# Reading an antibody interface on an iron-sulfur protein

The target is a 2Fe-2S iron-sulfur cluster binding domain-containing protein from a Saprospiraceae bacterium: MTKLIANLDGERIELDMPDNEKILYALLDEGYDPPFSCQAGSCSTCMAKLVDGKVSMDECYALTDEEVDAGYILTCQSRPLTDTVEVDYNV

The starting binder is an antibody Fv, a pair of heavy and light variable domains: VH: QVQLVQSGAEVKKPGASVKVSCKVSGYTFTGLYIHWVRQAPGKGLEWMGGFNPGSGRAIYAQKFQGRVTMTEDTSTDTAYMELSSLRSEDTAVYYCATERAVYRKGQPPPPWGRGTLVTVSS VL: QSALTQPPSASGSPGQSVTISCTGTSSDVGYLEYLSWYQQHPGKAPKLMIYEVSKRPSGVPDRFSGSKSGNTASLTVSGLQAEDEADYYCSSYGDGGRYTVFGTGTKVTVL

In silico complex, binder last:
């Protein structure tokens, strides 16, 4: 299990998620309402900033190289690589 | 491309401390994890710990807990590793290496630093 | 902290193939898809030869290949040349992903 910390609409959410799960779906499965649309990496609706930890991102068509280098991720495409991951949707 | 430039060789006495630097260029410094790896003469690679300049958090290998400190200076994009209470067994080449906090499949990790020889002798 | 297990040595004649294993624990299986292989000549920093199990960075000849099965990754060096004599290390993530683990190292000798 991975500890996920998500800052969403001024709320700090903390939950345990499966290690091989996408961050977006972990939040949805726990009943939260993070933003999303395409879920395929072609839009930026599920974008968040990685504040702590490491993630692996499958598709990132909607992000520029500069955005990825600055730590922006598509949470519909991102799996945790560390025991703790913190993301911030206030971007 | 990411470049890592390490500080020069050092000679220290037992009980002293050493601080090795690793200047990073060619990438956003706060988007990297900085790893410190050492290699004693004739020995294998030994991971000492990792530091995230973006969060300011470090994780140290258990063997080095209490003796190692990893820090940074974001104004110069430089990472530091300080090892205290040096012993002769700490004689080694100390490498810095990086990886991206956001891993994109198909991107190779950047090259390592060239290493810093630290010799601990009386 | 865990280490990836490698044989301490391997050897082959010029033109032959050598395969080096790198075996993790059951807790490492989910991270082995990120496994890298490094080559190190004496007095030099390690050089990346393979990343993501089987991918070659630009400039690495195709006689270096990688694969995995279960908890074991393998590096194969075909068409051995004298310059391939070096130490080889595998590397991946440890428990929790924040730790980098290295293999115990394999010295390859070209006979």

The site centres on a target strand, Val55 to Met57, whose backbone hydrogen-bonds to the antibody's CDR-H3 loop. Around it lie the target's Lys54, a helix bearing Asp65 and Val68, and a loop bearing Leu81 and Asp83. Numbering runs sequentially along each chain, and antibody residues are marked heavy or light.

All structures here are computed, so every effect on binding is a prediction rather than a measurement. Each variant is built on the best design so far, called the reference, and compared with it.

## The light-chain loops and CDR-H1

The first variant changes light tyrosine 34 to tryptophan. The tyrosine hydrogen-bonds to target Ser56 and rests against both it and Leu81. Predicted binding stays about the same, and the starting design remains the reference. Tryptophan touches both residues without the hydrogen bond, suggesting that the bond is dispensable or that the larger ring makes up for it.

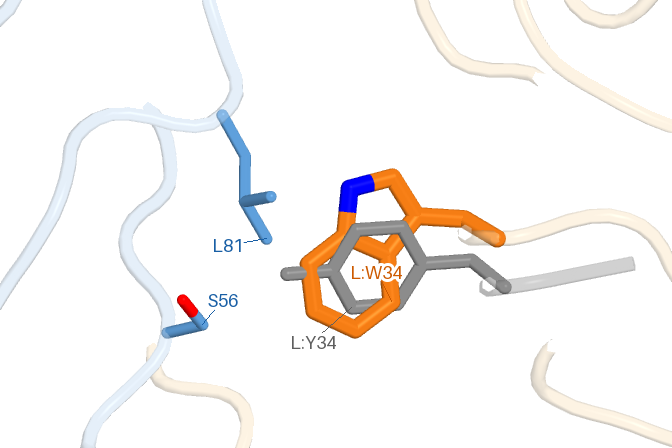
Light tyrosine 34 to tryptophan beside target Ser56 and Leu81, with the old side chain gray, the new one orange and target residues blue. These views use one predicted model apiece and draw its polar contacts as dashes; a bond that most other predictions lack is treated as absent in the text.

Next, light tyrosine 34 to lysine is paired with heavy tyrosine 27 to leucine, replacing a ring that touches and hydrogen-bonds to target Asp69. The modelled interaction hardly moves, and neither change is kept. Heavy Leu27 has no lasting contact, while light Lys34 retains only target Leu81. New contacts may compensate: heavy Thr28 meets target Ala70, and heavy Tyr33 bonds to the backbone of target Gly53.

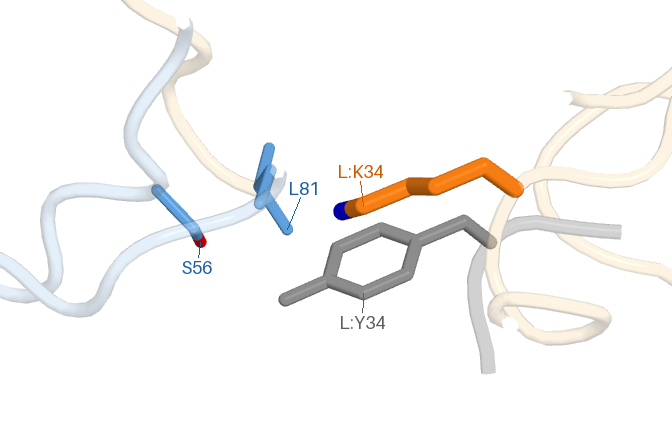
Light tyrosine 34 to lysine, with target Ser56 and Leu81.

Another variant combines light glycine 30 to arginine with light glycine 96 to glutamine. The former glycine has no stable partner, while the latter shares a backbone hydrogen bond with target Asp83. The pair is predicted to boost binding and becomes the reference.

Light Arg30 forms a salt bridge with target Asp19 and a hydrogen bond to the backbone of target Pro80. Light Gln96 trades the backbone bond for packing against target Asp83, and light Tyr31 gains a bond to the backbone of target Leu81. A long, positive side chain reaching an acidic patch is a plausible explanation, though this variant cannot separate the two changes.

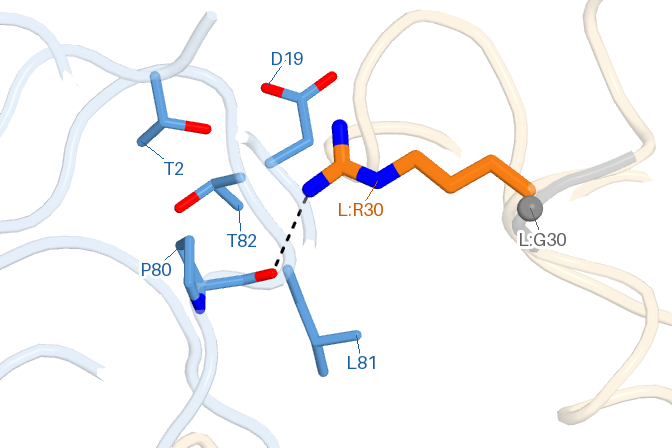
Light glycine 30 to arginine among target Thr2, Asp19, Pro80, Leu81 and Thr82.

Light aspartate 95 to arginine reverses the charge of a residue with no consistent target contact. The modelled interaction gets weaker, so the aspartate stays. Although the arginine forms a salt bridge with target Asp19, light Arg30 and Tyr31 lose their hydrogen bonds to the target backbone. It probably unsettles the neighbouring CDR-L1 loop.

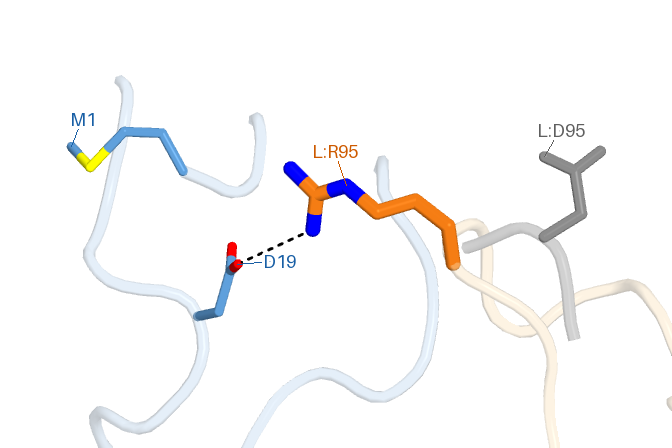
Light aspartate 95 to arginine, with target Met1 and Asp19.

## CDR-H3 and the target helix

Heavy arginine 104 to lysine alters a residue that forms a salt bridge with target Asp65 and leans on Val68. Predicted binding is essentially unchanged, and the reference keeps arginine. Lysine preserves the bridge and lies against target Cys60 instead of Val68, so either positive side chain appears to serve.

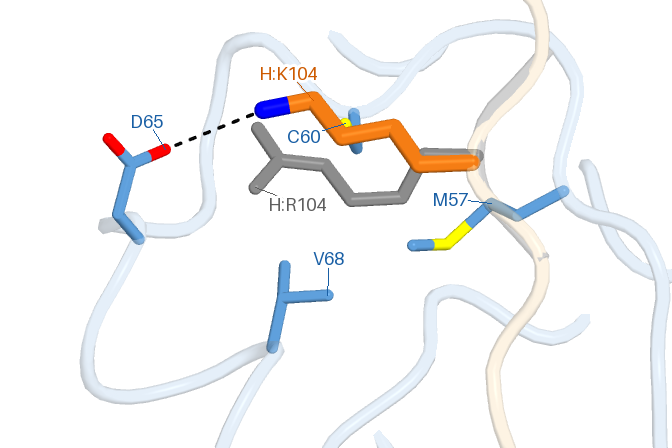
Heavy arginine 104 to lysine near target Met57, Cys60, Asp65 and Val68.

At the same position, heavy arginine 104 to serine comes with heavy tyrosine 33 to phenylalanine, where the tyrosine lies against target Lys54. Together they are predicted to diminish binding and are dropped. Phenylalanine keeps that contact, but serine loses the salt bridge and only grazes target Val68. The missing charge is a likely cause, although light Tyr31 also loses its hydrogen bond and the phenylalanine may contribute.

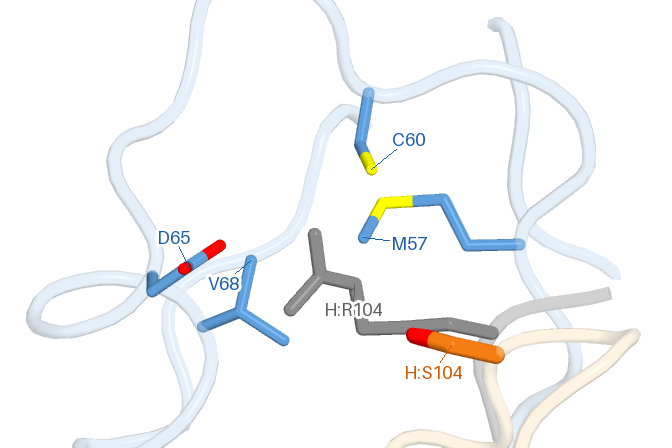
Heavy arginine 104 to serine, with target Met57, Cys60, Asp65 and Val68.

## The light chain around target Asp83

Light arginine 98 to glutamate reverses a charge that forms a salt bridge with target Asp83. The modelled interaction gets stronger, making this the new reference. Glutamate settles against target Thr82, while light Gln96 and Gly97 gain hydrogen bonds to the backbones of target Asp83 and Leu81, respectively. Light Arg30 loses its bond to target Pro80. Charge pairing alone would suggest the opposite outcome, so the benefit may come from how CDR-L3 sits.

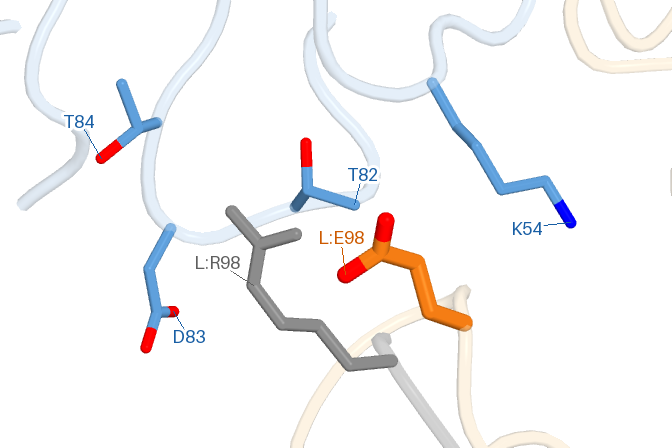
Light arginine 98 to glutamate beside target Lys54, Thr82, Asp83 and Thr84.

Light aspartate 95 to arginine returns on this background, where the aspartate still lacks a target partner. It is again predicted to diminish binding and is set aside. This time arginine finds no partner either, and light Tyr31 and Gln96 lose hydrogen bonds to the target backbone. Both attempts cost the light Tyr31 bond, which points to an indirect effect on loop shape.

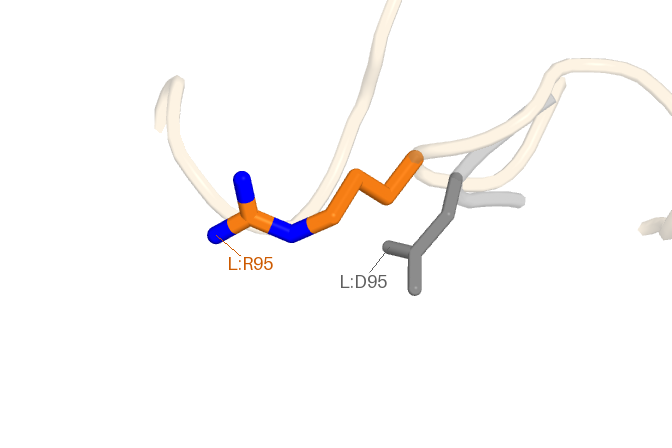
Light aspartate 95 to arginine, with no target residue close enough to draw.

The next variant changes light arginine 30 to leucine and light tyrosine 34 to asparagine. In the reference, the arginine bridges to target Asp19 and Asp83, and the tyrosine contacts target Ser56 and Leu81. The modelled interaction weakens, and both changes are discarded. Neither new residue holds a contact, and light Tyr31 and Tyr93 also come away from target Leu81. The light chain seems to loosen broadly, with each change's share unknown.

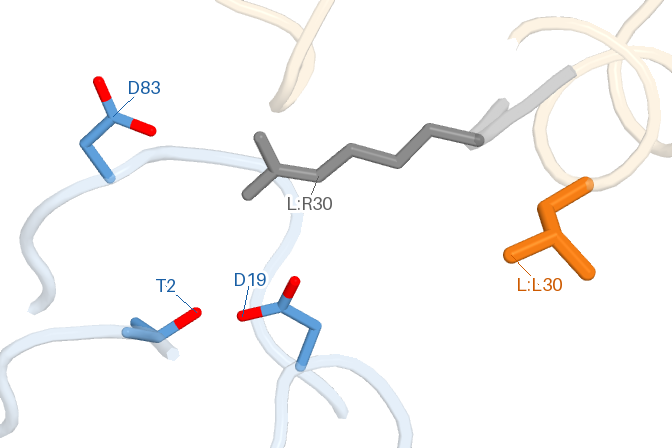
Light arginine 30 to leucine, with target Thr2, Asp19 and Asp83.

## Across the heavy-chain loops

Heavy threonine 28 to serine is combined with heavy glycine 54 to serine. The threonine rests on target Asp69, and the glycine brushes target Val51 and Asp52. Predicted binding holds level, leaving the reference in place. Both serines make only glancing contact, consistent with peripheral positions that tolerate small changes.

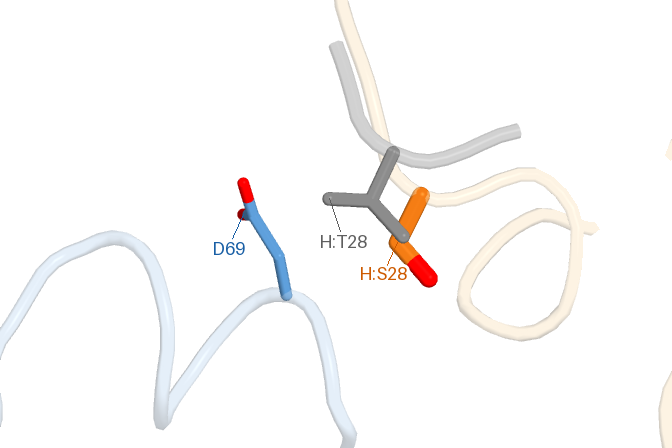
Heavy threonine 28 to serine beside target Asp69.

Heavy serine 55 to aspartate comes with heavy arginine 104 to tyrosine. The serine skims target Asp52, while the arginine engages target Asp65 and Val68. The modelled interaction gets much weaker, and the variant is dropped. Tyrosine lies against target Met57 and Cys60 with no salt bridge, the aspartate makes no lasting contact, and CDR-L3 loses hydrogen bonds. Removing a positive charge while adding a negative one near target Asp52 probably suits this acidic surface poorly.

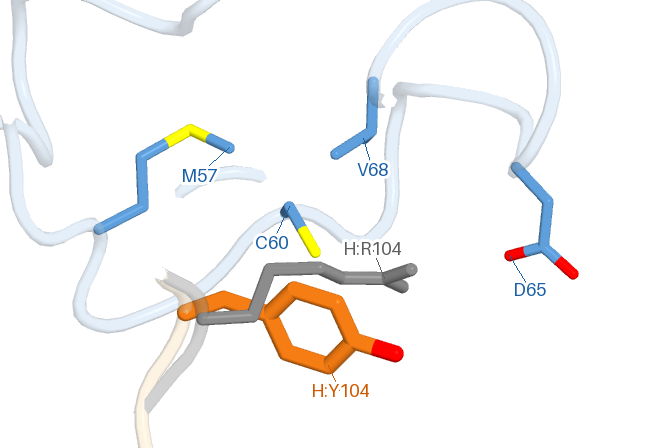
Heavy arginine 104 to tyrosine among target Met57, Cys60, Asp65 and Val68.

Heavy tyrosine 33 to aspartate replaces the ring lying against target Lys54. The change is predicted to diminish binding, so tyrosine stays. Aspartate forms a salt bridge with that lysine, but light Gly97 loses its hydrogen bond to it, and other light-chain contacts slip. Target Lys54 already pairs with heavy Glu99, so a second acid may offer less than an aromatic wall does.

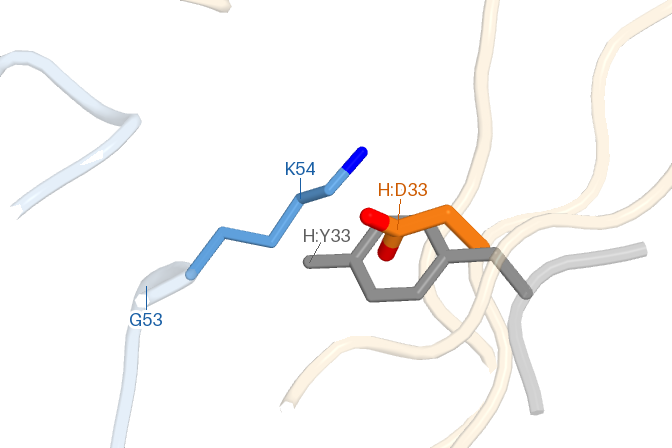
Heavy tyrosine 33 to aspartate, with target Gly53 and Lys54.

## CDR-H3 and CDR-L3 along the central strand

Heavy alanine 101 to threonine is paired with light glutamine 96 to glycine. The alanine shares a backbone hydrogen bond with target Val55, and the glutamine touches and bonds to target Asp83. The modelled interaction is about as strong as before, and neither change is adopted. Threonine keeps the backbone bond, which needs no particular side chain, and glycine recovers its original one. Gains and losses elsewhere may cancel.

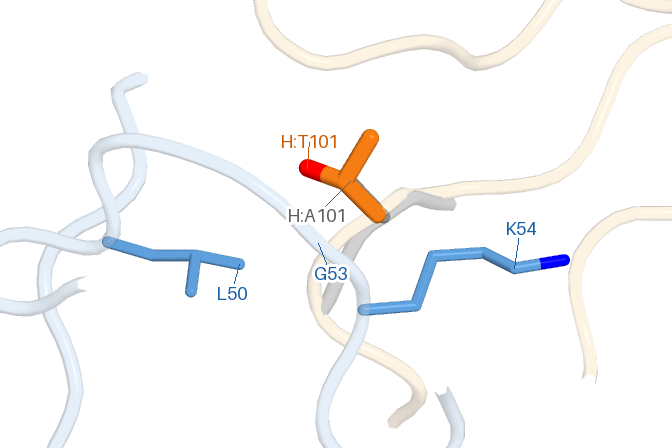
Heavy alanine 101 to threonine near target Leu50, Gly53 and Lys54.

Light glutamine 96 to glycine appears again, now with heavy tyrosine 103 to arginine. This tyrosine touches target Ser56 and bonds through its backbone to target Val55 and Met57. The combination is predicted to boost binding and takes over as the reference.

Arginine keeps those backbone bonds and reaches target Leu81, while light Gly96 again pairs with the backbone of target Asp83. Heavy Tyr33, Glu99 and Val102 add packing against target Gly53, Lys54 and Val55, respectively. A closer fit and extra positive charge may both help, but the arginine forms no salt bridge and is never tested alone.

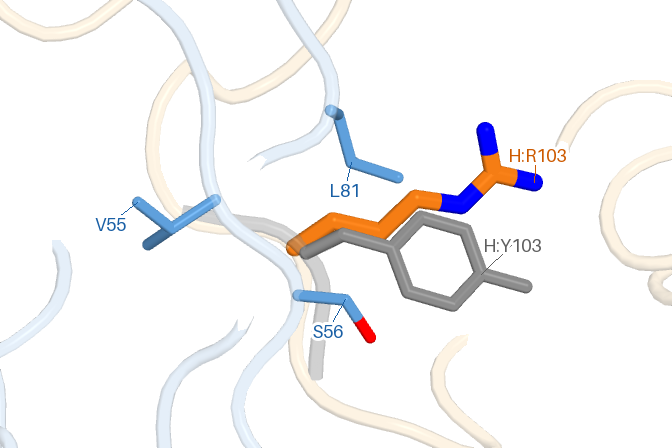
Heavy tyrosine 103 to arginine beside target Val55, Ser56 and Leu81.

Heavy arginine 103 to tyrosine then reverses that change, alongside heavy lysine 105 to arginine. The outgoing arginine touches target Leu81, while the lysine rests on target Asp58 and shares a backbone bond with target Met57. Predicted binding is little changed, so the reference stands. Heavy Tyr103 keeps the backbone bonds but lacks the leucine contact. Heavy Arg105 adds a salt bridge to target Asp58 and a hydrogen bond to target Ser56, possibly offsetting a cost of the reversal.

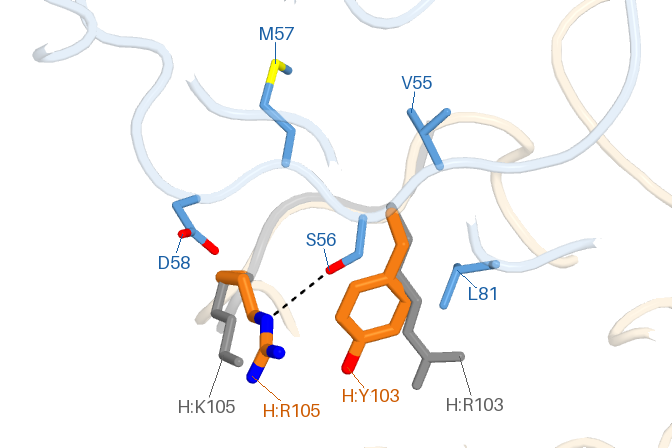
Heavy arginine 103 to tyrosine and heavy lysine 105 to arginine, with target Val55, Ser56, Met57, Asp58 and Leu81.

Light tyrosine 93 to phenylalanine removes the hydroxyl from a ring in faint contact with target Lys54 and Leu81. The modelled interaction stays much the same, and tyrosine is retained. Phenylalanine sits more firmly on target Leu81, but light Glu98 ends up near the like-charged target Asp52, which may cancel any benefit.

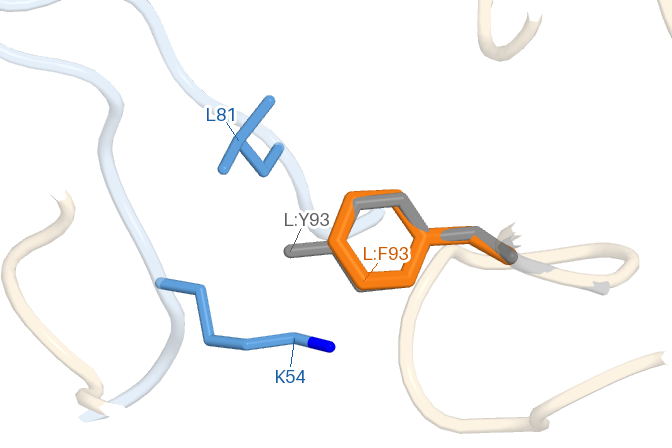
Light tyrosine 93 to phenylalanine, with target Lys54 and Leu81.

## The whole interface

The best design carries light glycine 30 to arginine, light arginine 98 to glutamate and heavy tyrosine 103 to arginine, with light position 96 back at glycine. Its modelled interaction is far stronger than the starting design's, and the interface is predicted with confidence.

Its sequence is: VH: QVQLVQSGAEVKKPGASVKVSCKVSGYTFTGLYIHWVRQAPGKGLEWMGGFNPGSGRAIYAQKFQGRVTMTEDTSTDTAYMELSSLRSEDTAVYYCATERAVRRKGQPPPPWGRGTLVTVSS VL: QSALTQPPSASGSPGQSVTISCTGTSSDVRYLEYLSWYQQHPGKAPKLMIYEVSKRPSGVPDRFSGSKSGNTASLTVSGLQAEDEADYYCSSYGDGGEYTVFGTGTKVTVL

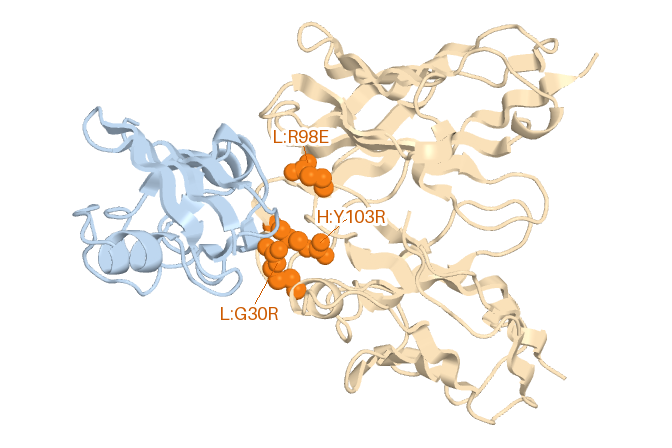
The final complex, with the target pale blue, the binder pale orange and side chains that differ from the start as orange spheres.

The predictions favor a CDR-H3 whose backbone pairs with target Val55 and Met57, with hydrophobic heavy Val102 nestled among target Leu50, Met57, Val68 and Ile73. Around this core, they favor long, positive side chains: arginine or lysine at heavy 104 for target Asp65, and arginine at light 30 for target Asp19 and Asp83. Arginine at heavy 103 fares well alongside light Gly96, as does tyrosine when heavy 105 is arginine. Target Lys54 is best served by an aromatic ring at heavy 33 beside the acidic heavy Glu99, and light 34 accepts side chains long enough to reach target Leu81.

The predictions argue against arginine at light 95 and aspartate at heavy 33. Paired changes also caution against uncharged residues at heavy 104 or light 30, asparagine at light 34 and aspartate at heavy 55. Even on this acidic target, light 98 does better as glutamate than as arginine, so a salt bridge appears worth having only when the surrounding loops can keep their packing and backbone hydrogen bonds.